A phenylalanine near the end of the target chain lies in a strand at the binding site, which also includes histidines, glutamates and a loop methionine. The target is a bacterial cupin domain-containing protein, or possibly one domain of it, and the binder is a nanobody of 122 residues.

Target sequence: METVTEVVKNMAGGDGEVTIKRILGEKELNGKCGLYAQVTIQPGSSLGYHEHKNESETYYILSGTAEYNDNGTTRTVKAGDVTYTPDGCGHALKPIGNEPVVFMALIIFD

Starting nanobody: EVQLVESGGGLVQPGGSLTLSCAASGFTFSSSLMAWYRQAPGKKRELVAGITSGGTPKYADSVKGRFTISRDNAKNSVYLQMNSLRAEDTAVYYCAAYPNPLTPFREGNAYWGQGTLVTVSS

Modelled complex:
């Protein structure tokens, strides 16, 4: 199955670019999930703070280390870590150091 | 606070044209997904047109070739040019915002304006 890759500049007010490889398309998501994708953020880029409405989002970190804003509280995440942002909460993420951060993102609709 | 303010609605004859505008604030507009929906009396609210952060448009089949969605990131605004209007286009038109550009055009995940009425009548 062929995947689609897109690049989003200044996503949610962040710096630089965020690369999104959509693992599932709209047909496969079948109105049940909003996204299943592998996301890559290079050093110097970031994903800005944003909130989720009537959905949740999970990140599963595959590689790299990042500063993660969890609904206003900052912590470090690394490979193997999982984040969960419920409805009405927000988050942001940026790489730490010289390696990209790569993670799986899953949006589940309420 | 996300705010969306529509304008440009009104009464127009069949075959006429209108331009709807939506001014947005409270989120990063340039990376958002924006859309116009409409709701006719007694009908479900339906997607009319959407536009990605990069400016790629999408249209409902019923409006293709007649309506054009556009965005101006410098003015935090999205527009709907409606040409060749028909009686069935009569509806309240709503601006919708998806501050995360990865959100599909799903009604439950949008922020909404108050709407602007378009009436197409002889």
């Amino acid at each position: 199955m062929e995947t689609v890759t897109e690049v989003v500049k200044n996503m949610a007010g962040g710096d630089g670019e965020v690369t999104i490889k959509r693992i599932l398309g709209e047909k496969e998501l079948n109105g049940k999930c909003g996204l299943y994708a592998q996301v890559t953020i290079q050093p110097g880029s970031s994903l800005g703070y944003h909130e989720h409405k009537n959905e949740s989002e999970t990140y599963y970190i595959l590689s790299g280390t990042a500063e993660y804003n969890d609904n206003g509280t900052t912590r470090t995440v690394k490979a193997g870590d999982v984040t969960y942002t419920p409805d009405g909460c927000g988050h942001a993420l940026k790489p730490i150091g010289n390696e990209p951060v790569v993670f799986m993102a899953l949006i589940i609709f309420d | 606070e996300v705010q969306l303010v529509e304008s440009g609605g009104g009464l127009v004859q069949p075959g006429g044209s209108l331009t709807l505008s939506c001014a947005a604030s409270g989120f990063t507009f340039s990376s958002s997904l924006m859309a116009w929906y409409r709701q006719a009396p007694g009908k479900k609210r339906e997607l009319v047109a959407g536009i990605t952060s990069g400016g790629t448009p999408k249209y409902a089949d019923s409006v293709k070739g007649r309506f054009t969605i556009s965005r101006d990131n410098a003015k935090n605004s999205v527009y709907l040019q409606m040409n060749s209007l028909r009686a069935e286009d009569t509806a309240v038109y709503y601006c919708a915002a998806y501050p995360n550009p990865l959100t599909p055009f799903r009604e439950g995940n949008a922020y909404w304006g108050q709407g602007t009425l378009v009436t197409v009548s002889s």

Every structure and binding effect described here is computed, not measured. Numbering runs sequentially along each chain and follows no antibody scheme. All mutations are in the binder, and each variant is built on and compared with the reference, the best design so far.

At the start, the binder's CDR1 loop meets target Met11, Ala12 and Gly13. Its CDR3 loop reaches from a nonpolar patch of target Met11, Ile20 and Leu35 to the polar stretch from Lys53 to Glu55 and the target's phenylalanine, Phe109.

## Variant 1: Ser31→Phe

Ser31→Phe, compared with the reference, produces much looser predicted binding. The serine rests against target Met11 and hydrogen-bonds to the backbone of Ala12, whereas the variant cannot be placed reliably on the target. Phenylalanine has no hydroxyl to make that bond, and its ring is probably too large to sit so near the target's backbone.

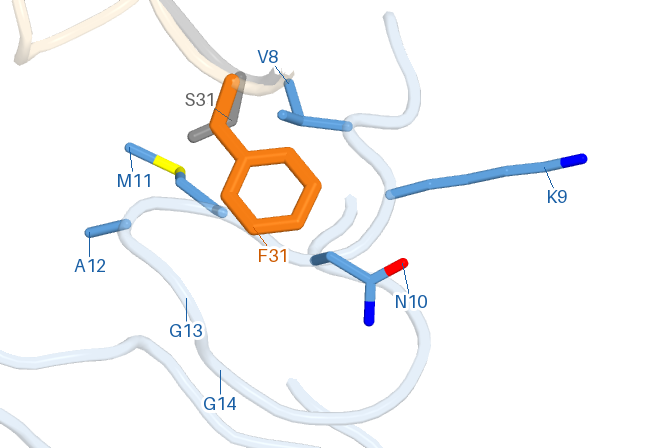
Ser31→Phe laid onto the earlier pose beside target Met11 and Ala12, with the old side chain gray, the new one orange and target residues blue. Throughout, dashed lines are the polar contacts of just the one model drawn; the text counts only contacts that most of the models share.

## Variant 2: Ser31→Trp + Asn109→Trp

If the binder undergoes Ser31→Trp + Asn109→Trp, its complex is expected to form far less readily. In the reference, binder Asn109 hydrogen-bonds to target Glu55 and the backbone of Lys53 and Asn54, and lies against target Phe109. No dependable pose emerges for the variant. Both mutations exchange a small hydrogen-bonding group for a bulky indole, so either could be responsible.

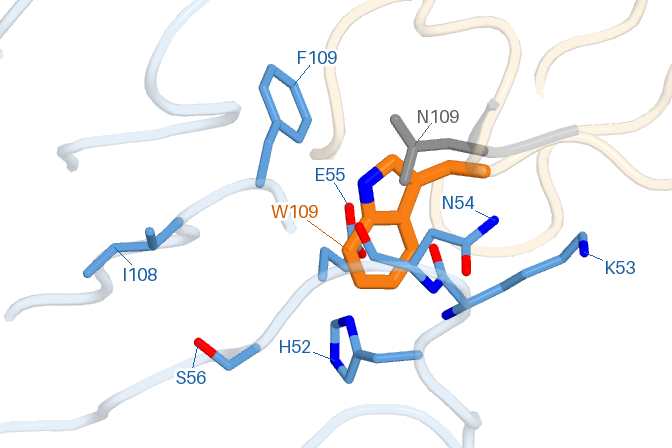
Asn109→Trp laid onto the earlier pose among target Lys53, Asn54, Glu55 and Phe109.

## Variant 3: Arg106→Phe

Next is Arg106→Phe, predicted to do essentially nothing to binding. The arginine leans on target Phe109, while the new ring meets target Gly25, Glu26 and Leu29 in a different pose. Similar outcomes can therefore conceal different interfaces. The starting design remains the reference.

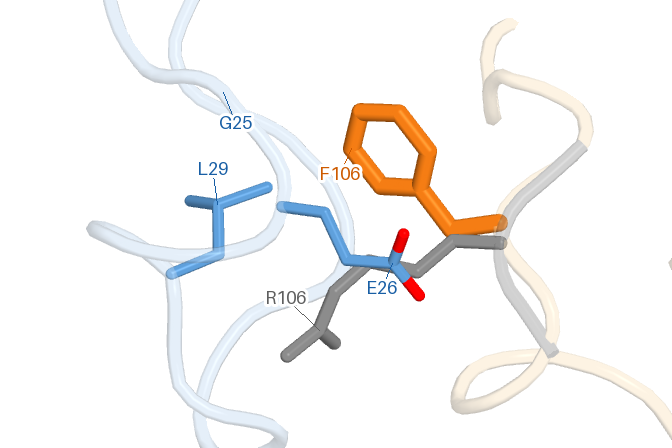
Arg106→Phe near target Gly25, Glu26 and Leu29, with the old binder laid onto the new pose.

## Variant 4: Phe105→Tyr + Asn109→Ser

The Phe105→Tyr + Asn109→Ser variant is expected to bind less tightly than the reference. Binder Phe105 has no stable target contact beforehand, and the variant's placement is uncertain. Serine may be too short to reach asparagine's partners, target Lys53 to Glu55, but its effect cannot be separated from the tyrosine's.

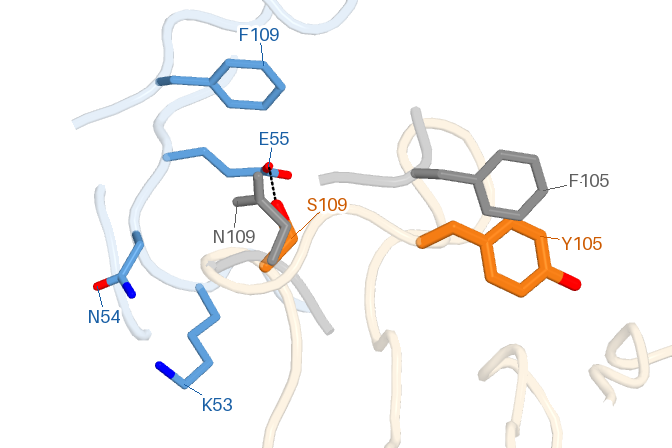
Phe105→Tyr + Asn109→Ser with target Lys53, Asn54, Glu55 and Phe109.

## Variant 5: Ser31→Leu + Arg106→Phe

The prediction for Ser31→Leu + Arg106→Phe is severely impaired binding. The original residues touch target Met11, Ala12 and Phe109, and no trustworthy pose shows their replacements. Since Arg106→Phe alone is neutral, suspicion falls on the leucine, again a large side chain at binder position 31.

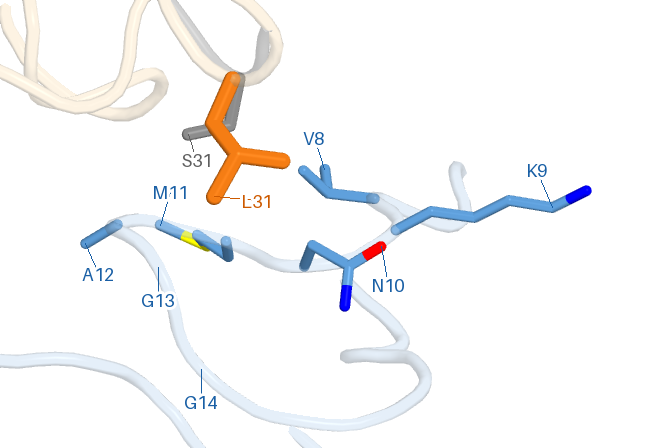
Ser31→Leu laid onto the earlier pose beside target Met11, Ala12 and Gly13.

## Variant 6: Ser31→Thr + Ser32→Tyr + Leu33→Pro

The binder bearing Ser31→Thr + Ser32→Tyr + Leu33→Pro outperforms the reference in predicted binding, and all three mutations are carried forward. Thr31 sits against target Ala12, without serine's hydrogen bond or its contact with target Met11. Tyr32 only grazes target Glu51, and position 33 has no lasting contact before or after.

The pose also shifts. Binder Pro99 now meets target Glu51, and binder Asn100 lies against target His52 and hydrogen-bonds to Glu55. Meanwhile binder Thr28 leaves target Ala12 and Gly13, and binder Pro101 leaves target Met11. The benefit may come from this reseating of CDR3, though no single mutation can be credited.

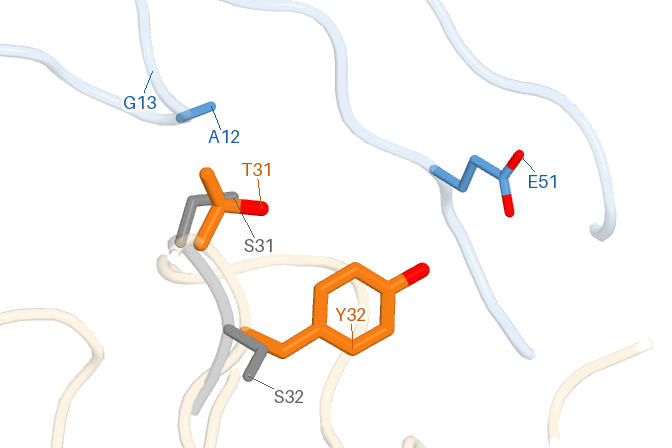
Ser31→Thr + Ser32→Tyr near target Ala12, Gly13 and Glu51, with the old binder laid onto the new pose.

## Variant 7: Gly108→Leu + Asn109→Gln

Gly108→Leu + Asn109→Gln produces tighter predicted binding, and this variant becomes the reference. Leu108 keeps glycine's backbone hydrogen bond to target Asn54. Gln109 stays against target Phe109 but bonds to the backbone of target Asn54, in place of asparagine's bonds to Glu55 and the Lys53 backbone. Glutamine's reach may suit the shifted pose, or leucine may stiffen the loop; the contacts do not settle which.

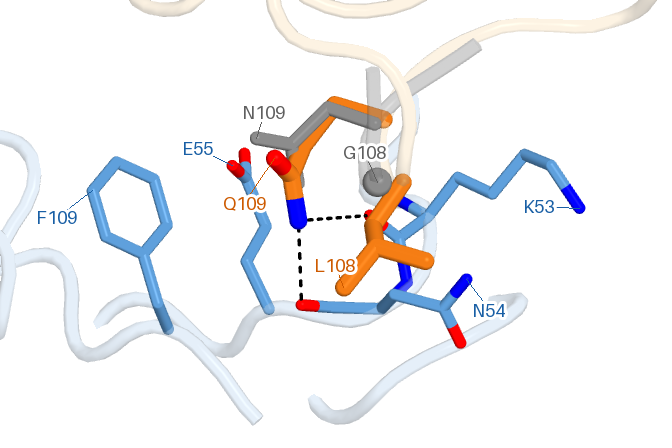
Gly108→Leu + Asn109→Gln with target Lys53, Asn54, Glu55 and Phe109.

## Variant 8: Pro99→Thr + Arg106→Glu

With Pro99→Thr + Arg106→Glu, the complex is predicted to form much less readily. In the reference, the proline contacts target Glu51 and the arginine target Phe109, but the variant finds no convincing pose. Losing proline may slacken CDR3, and reversing a charge may be costly at a site containing glutamates. The two effects are confounded.

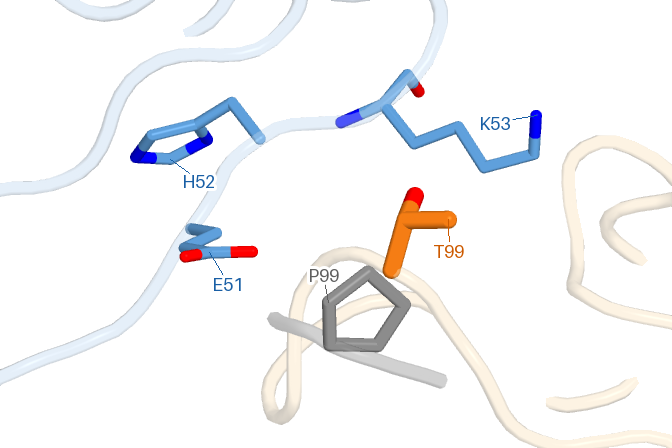
Pro99→Thr laid onto the earlier pose beside target Glu51, His52 and Lys53.

## Variant 9: Leu102→Trp + Leu108→Asn

For Leu102→Trp + Leu108→Asn, the predicted call is little change in binding. Leu102 touches target Met11 and Ile20; tryptophan also reaches Leu35, Val39, Leu47 and Ile107, and hydrogen-bonds to target Glu57. Asn108 retains the backbone bond to target Asn54 and adds bonding and packing there.

Among the changes elsewhere, binder Thr103 loses its hold on target Glu55 and Ile107, which may offset some of the gain. A more extensive interface need not be a better one, and neither mutation is kept.

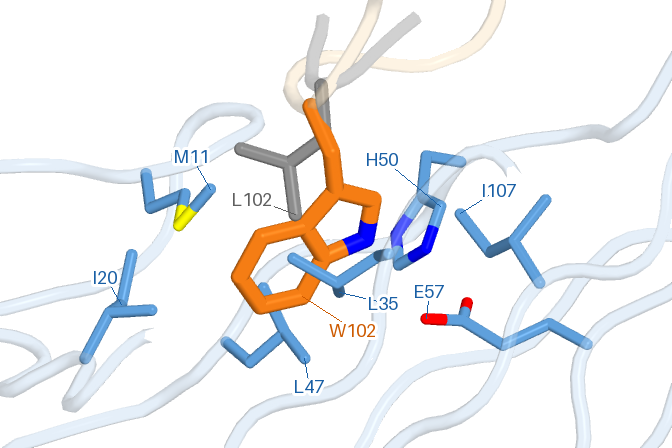
Leu102→Trp among target Met11, Ile20, Leu35, Leu47, Glu57 and Ile107.

## Variant 10: Tyr111→Lys

The Tyr111→Lys variant is expected to bind far less tightly than the reference. The tyrosine lies against target Lys53, a pairing that suits an aromatic face and lysine's long, positively tipped chain. The variant has no reliable pose. A second lysine plausibly removes that packing and brings like charges together.

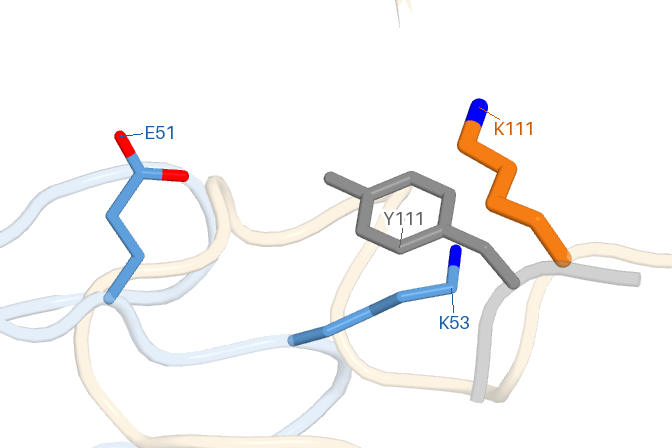
Tyr111→Lys laid onto the earlier pose near target Glu51 and Lys53.

## Variant 11: Pro99→Tyr

The computed result for Pro99→Tyr is greatly impaired binding. Proline fits against target Glu51, whereas the tyrosine variant cannot be positioned with confidence. Here position 99 changes alone, which suggests that proline's compact shape, its restraint of the backbone, or both, support the binding loop.

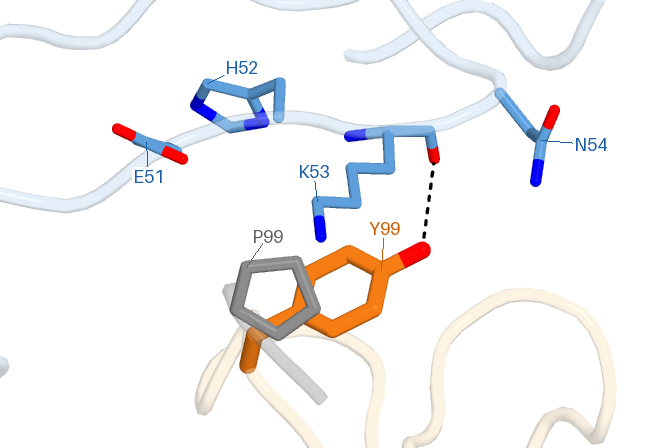
Pro99→Tyr with target Glu51, His52, Lys53 and Asn54.

## Variant 12: Asn100→Asp

The binder bearing Asn100→Asp is predicted to perform like the reference, which stays in place. Aspartate remains against target His52 and gains a hydrogen bond to it. However, it loses asparagine's bond to target Glu55 and puts a negative charge beside that carboxylate. Gain and cost appear to cancel.

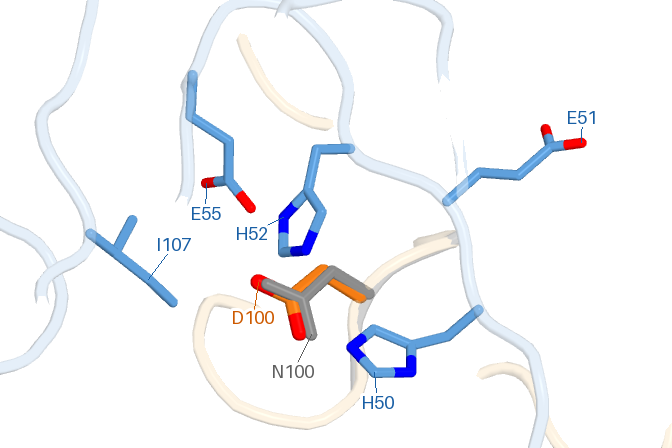
Asn100→Asp near target His50, His52 and Glu55.

## Variant 13: Gln109→Ser

Gln109→Ser, compared with the reference, gives looser modelled binding. Glutamine bonds to the backbone of target Asn54 and rests on target Phe109, while serine merely brushes target Lys53, Glu55 and Phe109. Polarity alone seems insufficient, because the side chain must also be long enough to reach its partners.

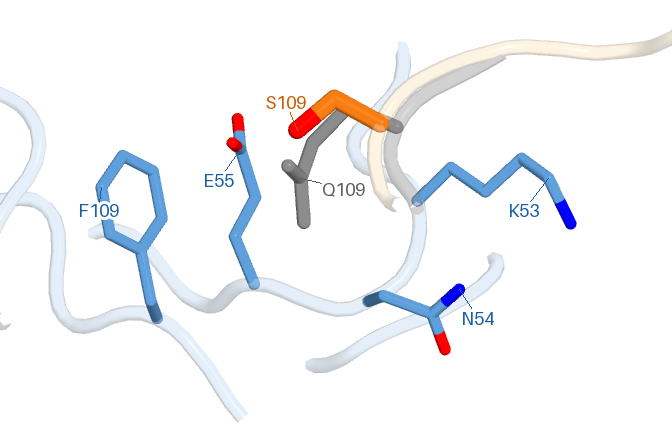
Gln109→Ser with target Lys53, Asn54, Glu55 and Phe109.

## Variant 14: Leu102→Tyr + Gln109→Asp

If the binder takes on Leu102→Tyr + Gln109→Asp, its complex is expected to form far less readily. The old side chains engage target Met11, Ile20, Asn54 and Phe109; the new contacts are unknown because the pose is uncertain. Bulk at 102 is a weak explanation, since a variant with tryptophan there is tolerated. An aspartate near target Glu55 is a plausible cause, but it is not tested alone.

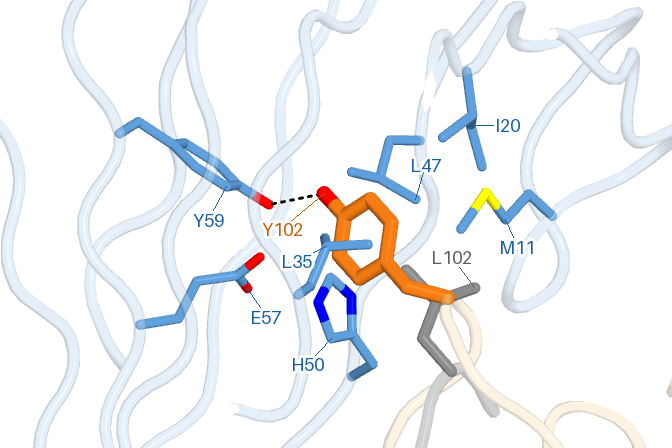
Leu102→Tyr among target Met11, Ile20, Leu35 and Glu57.

## Variant 15: Asn100→His

Now consider Asn100→His, predicted to reduce binding sharply. Histidine keeps contact with target His52 and adds His50 and Ile107, but lacks the hydrogen bond to Glu55. Binder Pro99 and Thr103 lose target Glu51 and Glu55, respectively, while binder Pro101 and Leu102 gain nonpolar contacts. Aspartate gives up the same bond without net harm, so the likelier problem is a larger ring disturbing the loop's fit.

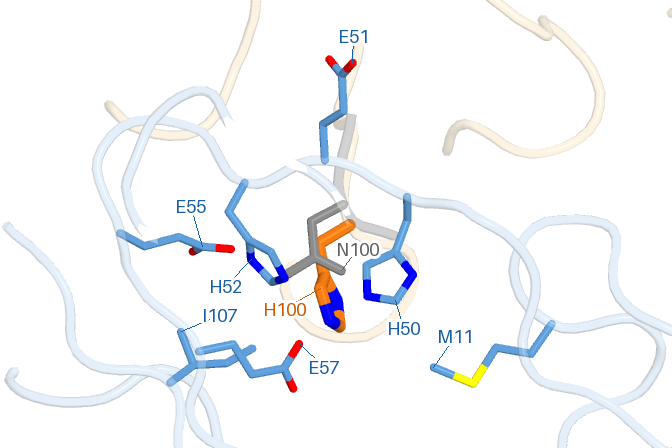
Asn100→His among target His50, His52, Glu55 and Ile107.

## Variant 16: Pro104→Val

The Pro104→Val variant is expected to bind far more tightly than the reference, and replaces it. Proline has no persistent target contact in the outgoing reference, whereas valine sets its branched, nonpolar side chain against target Phe109.

The neighbours adjust too. Binder Pro101 regains target Met11, binder Leu102 reaches target Leu35, and binder Arg106 hydrogen-bonds to the backbone of target Gly31, although binder Thr103 releases target Glu55 and Ile107. The gain probably combines direct packing with a backbone freed to settle differently.

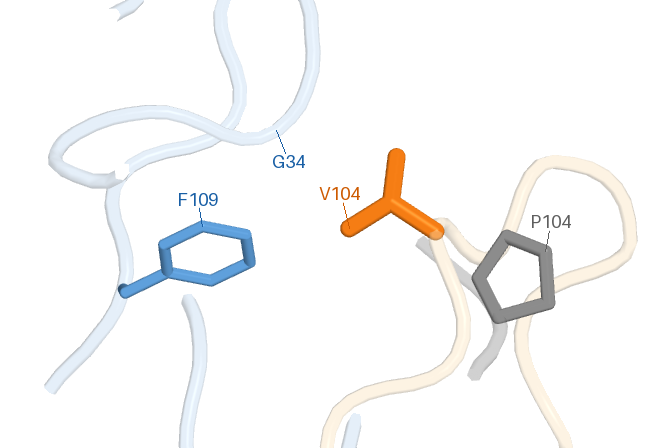
Pro104→Val beside target Gly34 and Phe109, with the old binder laid onto the new pose.

## Variant 17: Pro33→Leu + Gly54→Asp + Gln109→Ser

The prediction for Pro33→Leu + Gly54→Asp + Gln109→Ser is strongly impaired binding. Binder positions 33 and 54, the latter in CDR2, make no sustained target contact in either form. Serine loses glutamine's bond to target Asn54 and only skims Lys53, Glu55 and Phe109. Binder Arg106 switches its bond from the backbone of target Gly31 to that of Asn54, and binder Leu102 leaves target Leu35. Serine probably contributes, as it does alone, but the other mutations may act indirectly.

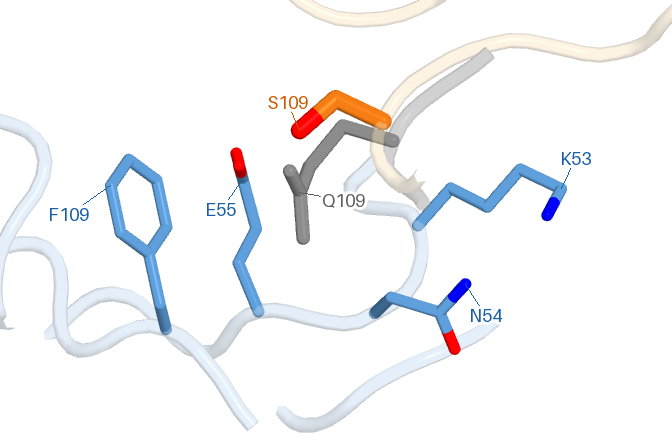
Gln109→Ser near target Lys53, Asn54, Glu55 and Phe109.

## Variant 18: Pro99→Glu + Leu108→Tyr

The binder bearing Pro99→Glu + Leu108→Tyr falls far short of the reference in predicted binding. Beforehand, the proline touches target Glu51 and the leucine's backbone bonds to target Asn54; afterwards, no credible pose is found. Glutamate removes proline's restraint and may repel target Glu51, although a cost from the tyrosine cannot be excluded.

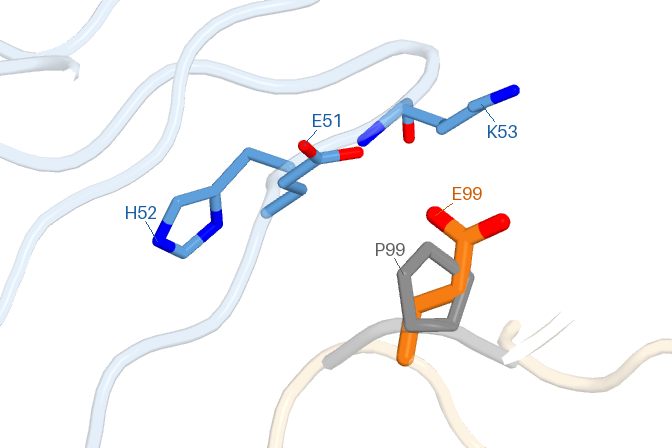
Pro99→Glu with target Glu51, His52 and Lys53.

## What the predictions favor

The best design is variant 16, predicted to bind far better than the start, with a confidently modelled interface. It carries Ser31→Thr + Ser32→Tyr + Leu33→Pro + Pro104→Val + Gly108→Leu + Asn109→Gln.

Final nanobody: EVQLVESGGGLVQPGGSLTLSCAASGFTFSTYPMAWYRQAPGKKRELVAGITSGGTPKYADSVKGRFTISRDNAKNSVYLQMNSLRAEDTAVYYCAAYPNPLTVFRELQAYWGQGTLVTVSS

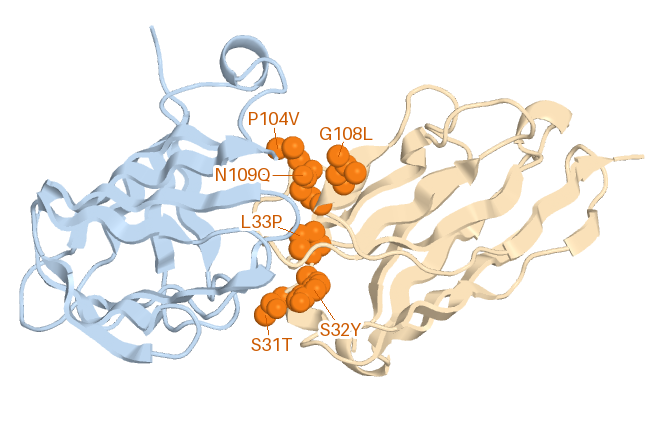
The whole final complex, with the target pale blue, the binder pale orange and side chains that differ from the start as orange spheres.

The predictions favor an interface carried mainly by CDR3. For nonpolar packing, binder Val104 covers target Phe109 alongside binder Arg106, and this valine is the clearest single gain. Binder Pro101 meets target Met11 and His50, while binder Leu102 occupies the patch of target Met11, Ile20 and Leu35, where extra bulk shows no evident benefit.

Along the target's polar stretch, they favor proline at binder position 99 against target Glu51, a compact asparagine or aspartate at 100 beside target His52, and tyrosine at 111 against target Lys53. Binder position 108 holds target Asn54 through a backbone bond, and position 109 suits an amide, with glutamine reaching both target Asn54 and Phe109. In CDR1, position 31 is best kept small, as serine or threonine.

The predictions argue against replacing binder Pro99, and against large side chains at 31, histidine at 100, serine at 109 and lysine at 111. Tryptophan and aspartate at 109 are also suspect, although each appears only alongside another mutation.